# Nanobody substitutions against UPF0147 protein DRN81_01640

The target was UPF0147 protein DRN81_01640 from Thermoproteota: METEEKFKEELDRARQILIKIIRDTSVPRNIRRAATDALAALNEEKRTPGVRASTAISYLNEIINDINMPFSTRSQILMCIGVLEQVKD

The starting nanobody, numbered sequentially along its chain, was: QVQLVESGGGLVQPGGSLRLSCAASGRGSLSYTMNWVRQPPGKGLEWVSGIFDYGNVPYYADSVEGRFTIIRDNDKKMVYLQMTSLKTEDTAVYYCAKGRGIRGRYSGDYEGQGTQVTVSS

Modelled complex:
Amino acid sequence: METEEKFKEELDRARQILIKIIRDTSVPRNIRRAATDALAALNEEKRTPGVRASTAISYLNEIINDINMPFSTRSQILMCIGVLEQVKD
Amino acid sequence: QVQLVESGGGLVQPGGSLRLSCAASGRGSLSYTMNWVRQPPGKGLEWVSGIFDYGNVPYYADSVEGRFTIIRDNDKKMVYLQMTSLKTEDTAVYYCAKGRGIRGRYSGDYEGQGTQVTVSS
């Protein structure tokens, strides 16, 4: 039983949030790029789920205070961070 | 466990097009993120493009965005790179790889022999 199964629901929910941001062309490009980097970090198979989550959070934190961020996108990112903070190993 | 075999390279003129293929064999499925990376002559690895399993969402290095298209087919265990508007700086050995490309950098391994793309007048 791999560690990913223990956190599968959290990681999948975070991935779904990030995909919605990445696909939303009304979101500024730099914010979509940060979401892309976060999703790629969550998919790093050589790292533990906790390391993947903390790395993704760090990328999202770099843009969380961007003045051009839509209000709904900020809410999605904060929700994503909250879910990922549950992934500790 | 999964072996990756690249093909489709060749010699083309600037402005030309090529389609690279990556066939995965062995046990297991394609990774959540699949990538194309390249090694220009005398240089290190350069990340080109990635594609996520979730939603088949592609992403690209700035240098190739708008010119290259990455596609994955999970059922056939294939990854493709459609290259257009090729430039001489695209000359490299291209590898299909697992791992991740972040901020124009690649971290991970590649296992195939790669496929040579040469763009020359």
């Amino acid at each position: 039983m791999e560690t990913e199964e223990k956190f599968k629901e959290e990681l999948d929910r975070a991935r779904q949030i990030l995909i919605k941001i990445i696909r939303d062309t009304s979101v500024p490009r730099n914010i979509r790029r940060a979401a892309t980097d976060a999703l790629a970090a969550l998919n790093e198979e050589k790292r533990t789920p906790g390391v993947r989550a903390s790395t993704a959070i760090s990328y999202l934190n770099e843009i969380i205070n961007d003045i051009n961020m839509p209000f709904s996108t900020r809410s999605q990112i904060l929700m994503c961070i909250g879910v990922l903070e549950q992934v500790k190993d | 466990q999964v072996q990756l075999v690249e093909s489709g390279g060749g010699l083309v003129q600037p402005g030309g097009s090529l389609r690279l293929s990556c066939a995965a064999s062995g046990r297991g499925s394609l990774s959540y993120t699949m990538n194309w990376v390249r090694q220009p002559p005398g240089k290190g690895l350069e990340w080109v493009s990635g594609i996520f399993d979730y939603g088949n969402v592609p992403y690209y290095a700035d240098s190739v965005e708008g010119r290259f298209t990455i596609i994955r087919d999970n059922d056939k265990k294939m990854v493709y790179l459609q290259m257009t508007s090729l430039k001489t700086e695209d000359t490299a050995v291209y590898y299909c790889a697992k791992g991740r490309g972040i901020r124009g950098r690649y971290s991970g391994d590649y296992e195939g022999q790669g496929t040579q793309v040469t763009v020359s007048s």

All structures and binding effects here were computed, and only experiments could confirm them.

## Round 1: Y59S+I102W

Introduced into the starting design, the first baseline, Y59S+I102W produced a predicted loss in binding. The binder's Y59 had rested against target T36, and its I102 against target D37, A40 and Y59 (both chains have a tyrosine at 59). The variant could not be placed reliably on the target. Serine may have been too short or tryptophan too bulky, but their effects were not separated.

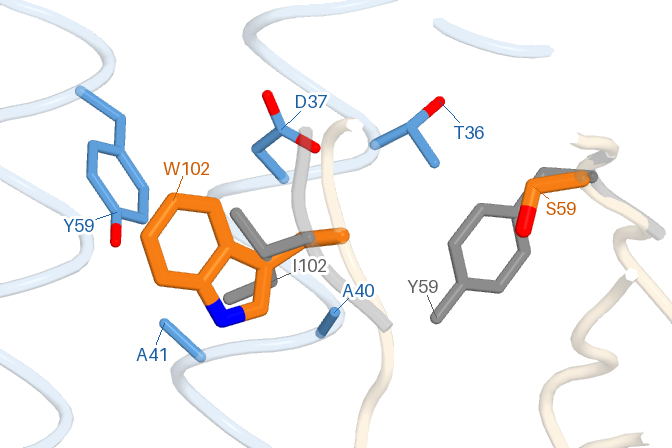
Y59S+I102W overlaid on the baseline pose near target T36, D37, A40 and Y59, with old side chains gray, new ones orange and target residues blue. In every panel, a dashed line is a polar contact in that particular model; the text follows the consensus of the predictions, so the two can differ.

## Round 2: F52G

After F52G, the binder was predicted to bind more loosely. Its F52 ring had covered target T36, L39 and A40, a largely nonpolar stretch of helix. No dependable pose emerged with glycine, which has no side chain and presumably left that surface bare.

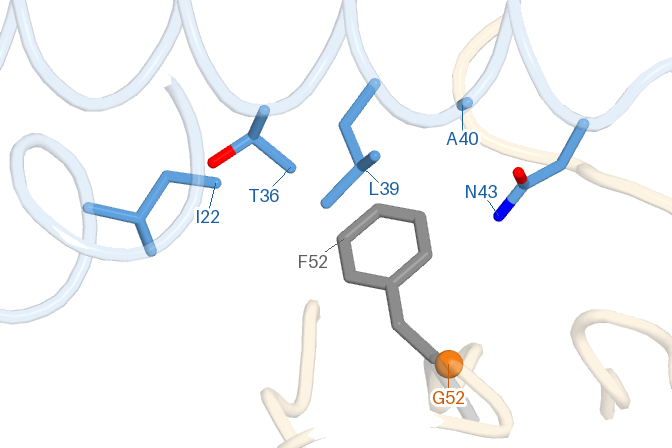
F52G overlaid on the baseline pose, facing target T36, L39 and A40.

## Round 3: F52M+D109S

The computed change in binding for F52M+D109S was a decrease. A flexible chain replaced the ring over target T36, L39 and A40, while the binder lost the charge behind its D109 salt bridge to target K46. Either could have mattered, and the variant's placement was too uncertain to say which.

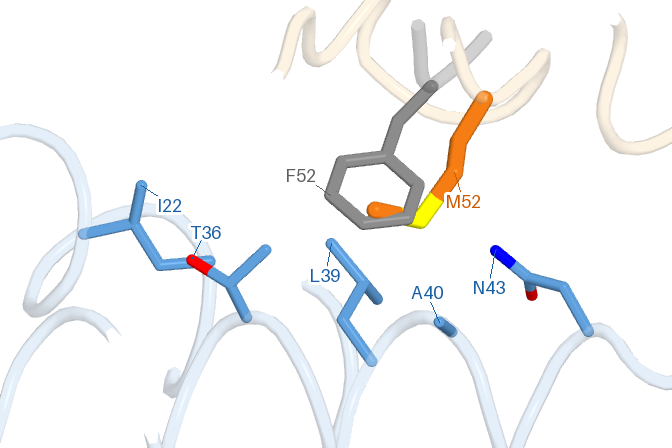
F52M beside target T36, L39, A40 and N43.

## Round 4: Y59T+R103G

Made in the baseline, Y59T+R103G weakened predicted binding. The binder's R103 had formed salt bridges with target D37 and E62 and leaned on target Y59. Glycine could do neither, and threonine offered less reach toward target T36 than the binder's tyrosine had. Both were plausible costs, though no trustworthy pose showed the new contacts.

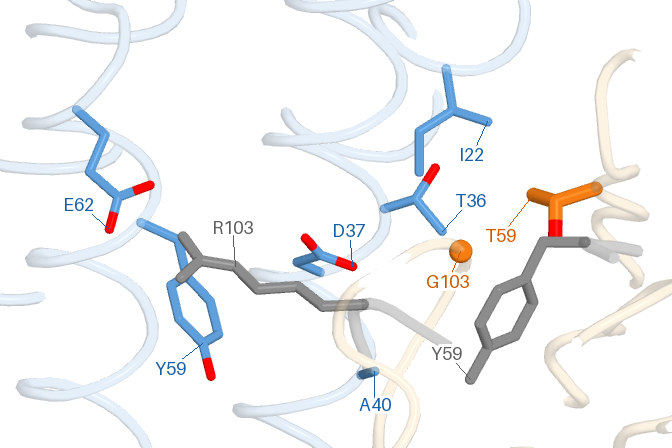
Y59T+R103G with target T36, D37, Y59 and E62.

## Round 5: Y54F+D109L

After Y54F+D109L, the binder was expected to hold less tightly. Phenylalanine kept the ring that had lain against target R15 and I19, but lacked the hydroxyl suited to the hydrogen bond with target D12. Leucine could not replace the salt bridge to target K46. The complex was poorly defined, so blaming lost polar contacts remained an inference.

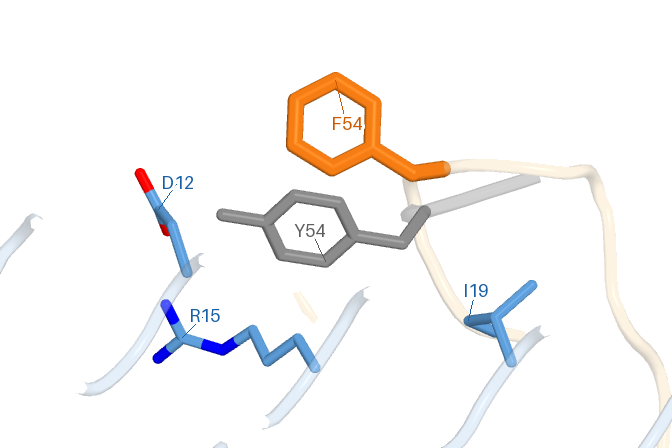
Y54F overlaid on the baseline pose near target D12, R15 and I19.

## Round 6: Y32N+F52Y

For Y32N+F52Y, modelled binding went down. The binder's Y32 had touched target N43, and the variant found no convincing pose. A hydroxyl on binder residue 52 might have been costly to bury beside target L39 and A40, but the paired substitution left the cause open.

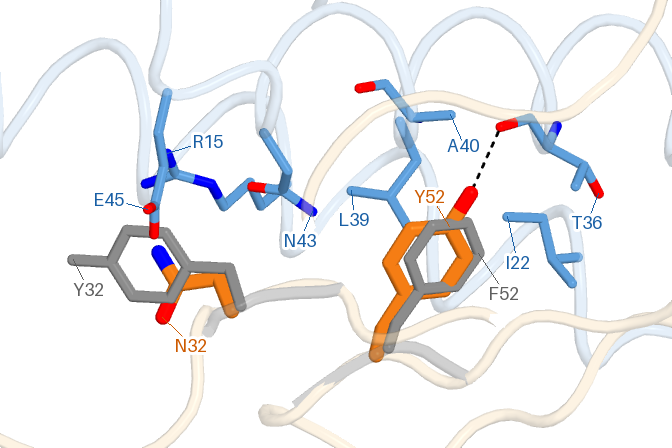
Y32N+F52Y among target T36, L39, A40, N43 and E45.

## Round 7: I102K

Introduced alone, I102K produced a loss in predicted binding. Lysine might seem a natural partner for target D37, but the binder's isoleucine had also nestled against target A40 and Y59. With no reliable pose to inspect, a reasonable reading was that this spot preferred compact nonpolar packing to a long, charged side chain.

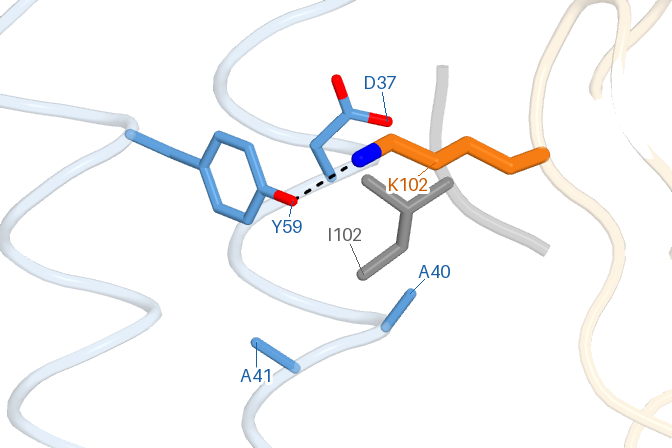
I102K next to target D37, A40, A41 and Y59.

## Round 8: G55E+V57F

After G55E+V57F, the binder was predicted to bind tighter. Where its V57 had reached only target I19, F57 spread across I19, I22, R23 and L39. Binder G55 had made a backbone hydrogen bond to target R23, whereas E55 merely grazed I19.

The wider interface shifted too. Binder Y32 and R103 gained backbone hydrogen bonds to target E45 and D37, respectively, and binder F52 traded target T36 for N43. The hydrogen bond from binder T33 to target N43 disappeared, as did the salt bridge from binder E65 to target R29. Broader hydrophobic packing by F57 seemed a likely benefit, although neither substitution was tested alone. Both entered the baseline.

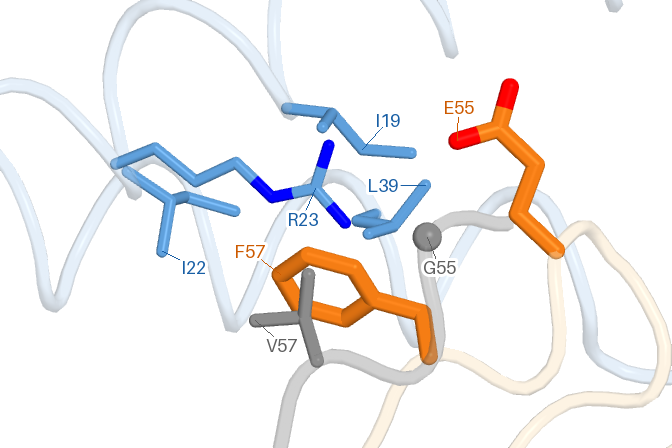
G55E+V57F with target I19, I22, R23 and L39.

## Round 9: R103S

The predicted effect of R103S was a decrease in binding. Serine kept the backbone hydrogen bond to target D37 and added one through its side chain. However, the salt bridge to target E62 and the packing against target D37 and Y59 vanished, and binder I102 lost touch with target A40. A short polar residue apparently could not match arginine's reach and charge.

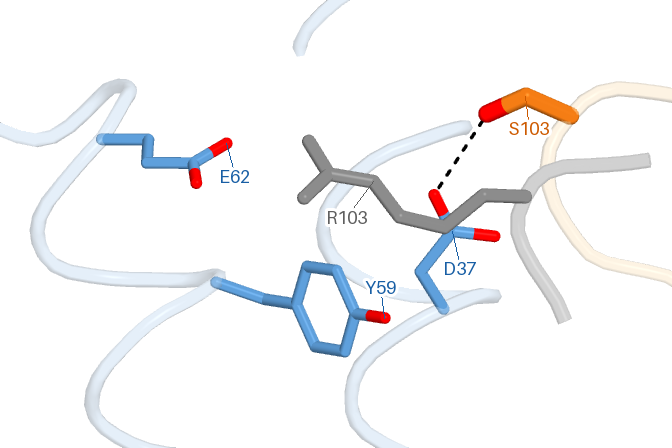
R103S near target D37, Y59 and E62.

## Round 10: R100Y+R103H

Placed in the baseline, R100Y+R103H brought a computed loss in binding. Binder R100 had formed a salt bridge with target E44 while sitting near the similarly charged target R47. Y100 instead lay against target A40, A41 and E44. Binder H103 hydrogen-bonded to target R33 and D37 but missed E62 and Y59. That echoed round 9, though position 100 may also have contributed.

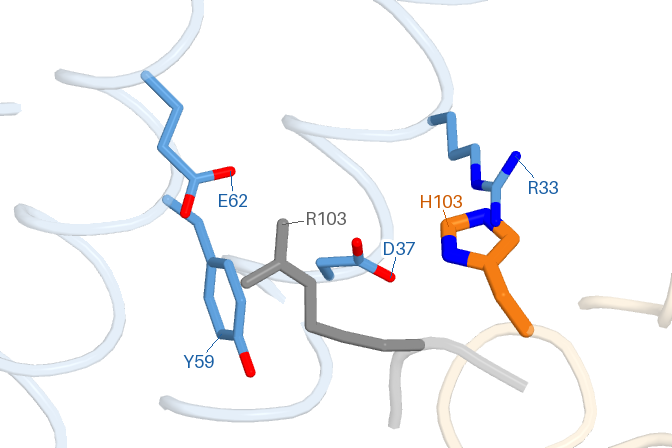
R103H with target R33, D37, Y59 and E62.

## Round 11: Y32F+Y54W

After Y32F+Y54W, the binder was expected to bind far more loosely. Its Y32 had contacted target N43 and E45, and its Y54 had rested on target R15 and I19. Both positions stayed aromatic, yet no credible pose remained. Tryptophan's bulk was one possible cause, and the missing hydroxyls were another.

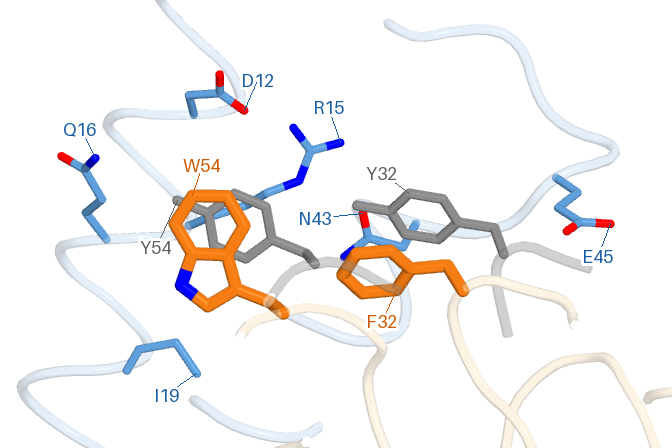
Y32F+Y54W near target R15, I19, N43 and E45.

## Round 12: Y32G+R100T

The computed change in binding for Y32G+R100T was a large increase. Binder G32 only brushed target E45, giving up tyrosine's packing and backbone hydrogen bond. Binder T100 settled against target A40, shedding both the salt bridge to E44 and the positive charge near R47. Elsewhere, binder Y54 gained a hydrogen bond to target Q16, and binder E65 regained its salt bridge to target R29.

Relief from charge repulsion may have helped, or the smaller residues may have let the binder seat better. The credit belonged to the pair, which joined the baseline.

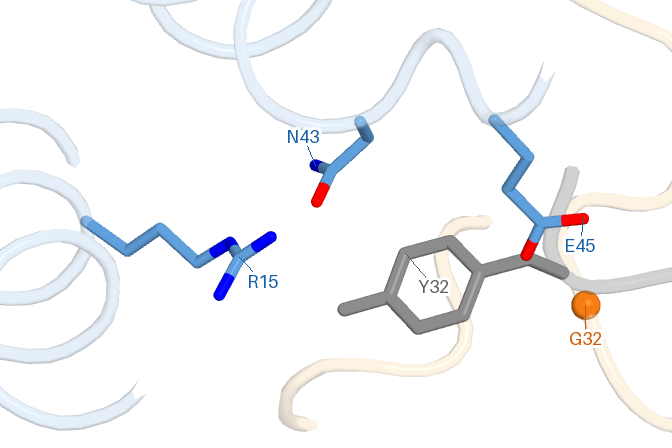
Y32G beside target R15, N43 and E45.

## Round 13: Y54L+R103S

Introduced into this baseline, Y54L+R103S produced a large predicted loss in binding. Leucine still touched target R15, Q16 and I19 but lost the contact with D12 and the hydrogen bond to Q16. Serine hydrogen-bonded to target D37, replacing arginine's salt bridges to D37 and E62 and its contact with target Y59. New contacts elsewhere, including a hydrogen bond from binder S107 to target E44, evidently did not compensate.

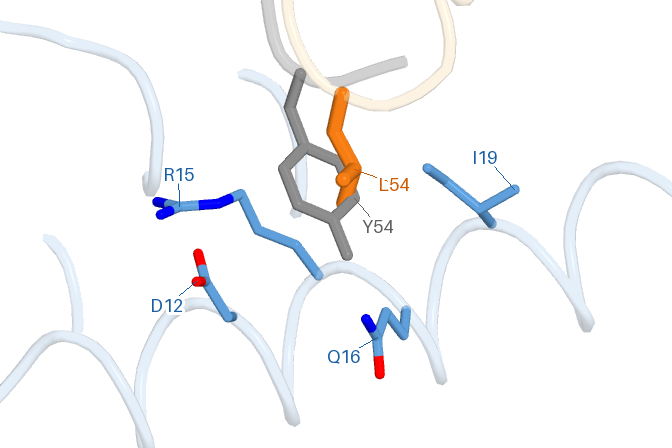
Y54L facing target D12, R15, Q16 and I19.

## Round 14: Y54W

After Y54W alone, the modelled binder held far more loosely. Tryptophan stayed on target R15 and I19 and reached L39 and N43, but left D12 and Q16. Binder S107 again gained a hydrogen bond to target E44. Since every variant that replaced binder Y54 fared worse, tyrosine's shape and polar tip seemed especially suited to this stretch of helix.

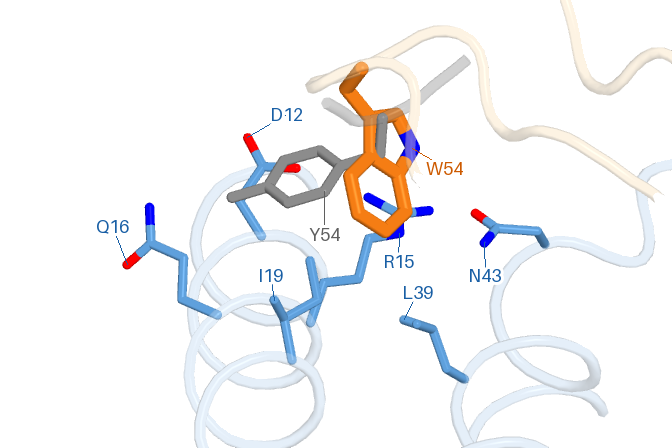
Y54W among target D12, R15, Q16, I19, L39 and N43.

## Round 15: G101Y

For G101Y, predicted binding went up. Like the glycine before it, the tyrosine only skimmed target A40. Meanwhile, binder Y59 lost a contact with target A40, and binder R103 lost its salt bridge to target D37. The contacts did not explain the gain. G101Y was carried into the baseline.

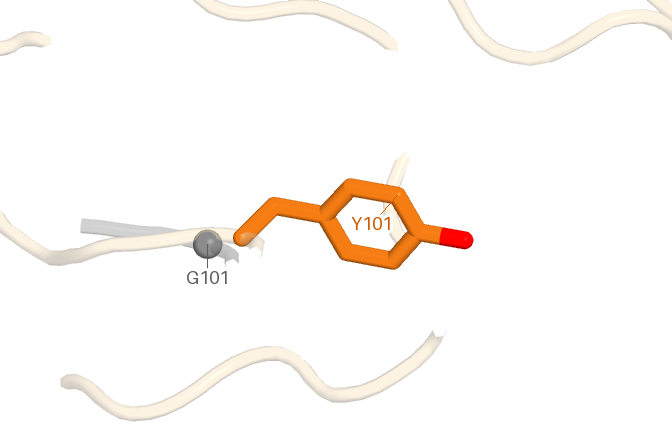
G101Y, with no target residue close enough to be drawn.

## Round 16: Y59Q

Added to the baseline, Y59Q produced a drop in computed binding. The binder's tyrosine had pressed against target T36, which glutamine scarcely reached. A broad ring probably covered this spot better, consistent with the weaker predictions for the pairs containing Y59S and Y59T. The tyrosine stayed.

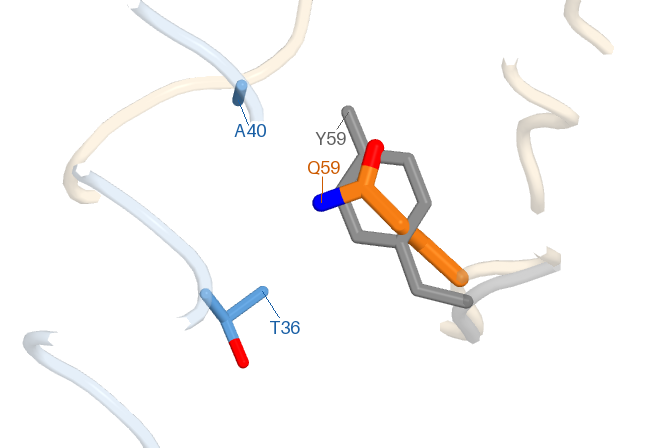
Binder Y59Q near target T36 and A40.

## The final design: Y32G+G55E+V57F+R100T+G101Y

The best design overall combined the substitutions from rounds 8, 12 and 15. It had a confidently modelled interface and was predicted to bind far better than the start.

Its sequence was: QVQLVESGGGLVQPGGSLRLSCAASGRGSLSGTMNWVRQPPGKGLEWVSGIFDYENFPYYADSVEGRFTIIRDNDKKMVYLQMTSLKTEDTAVYYCAKGTYIRGRYSGDYEGQGTQVTVSS

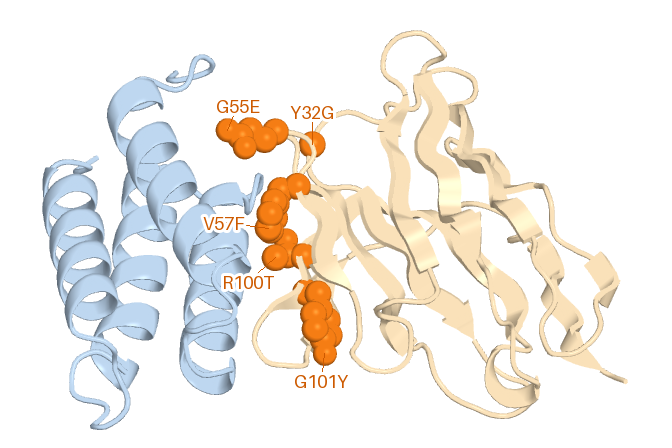
The whole final complex, with the target pale blue, the binder pale orange and side chains that differ from the start as orange spheres.

## What this target wanted from a binder

The predictions favored aromatic side chains laid across the target's helices. Binder F52 covered target L39, A40 and N43, binder F57 covered target I19, I22, R23 and L39, and binder Y59 sat on target T36. At binder position 54 they favored tyrosine against target D12, R15 and I19, even though its hydrogen bonds came and went.

In the binder's long third loop, they favored compact, nonpolar I102 against target D37, A40, A41 and Y59, followed by long, positive R103 reaching past target D37 and Y59 to E62. Tyrosine at binder position 101 helped for unclear reasons. Small residues at binder positions 32 and 100 were supported only as a pair, as were E55 and F57.

The predictions argued against removing the binder's ring at 52 or 59, enlarging Y54 to tryptophan, putting lysine at 102 or shortening R103, and more tentatively against positive charge near target R47. Extra hydrogen bonding to target D37 never made up for losing arginine's reach.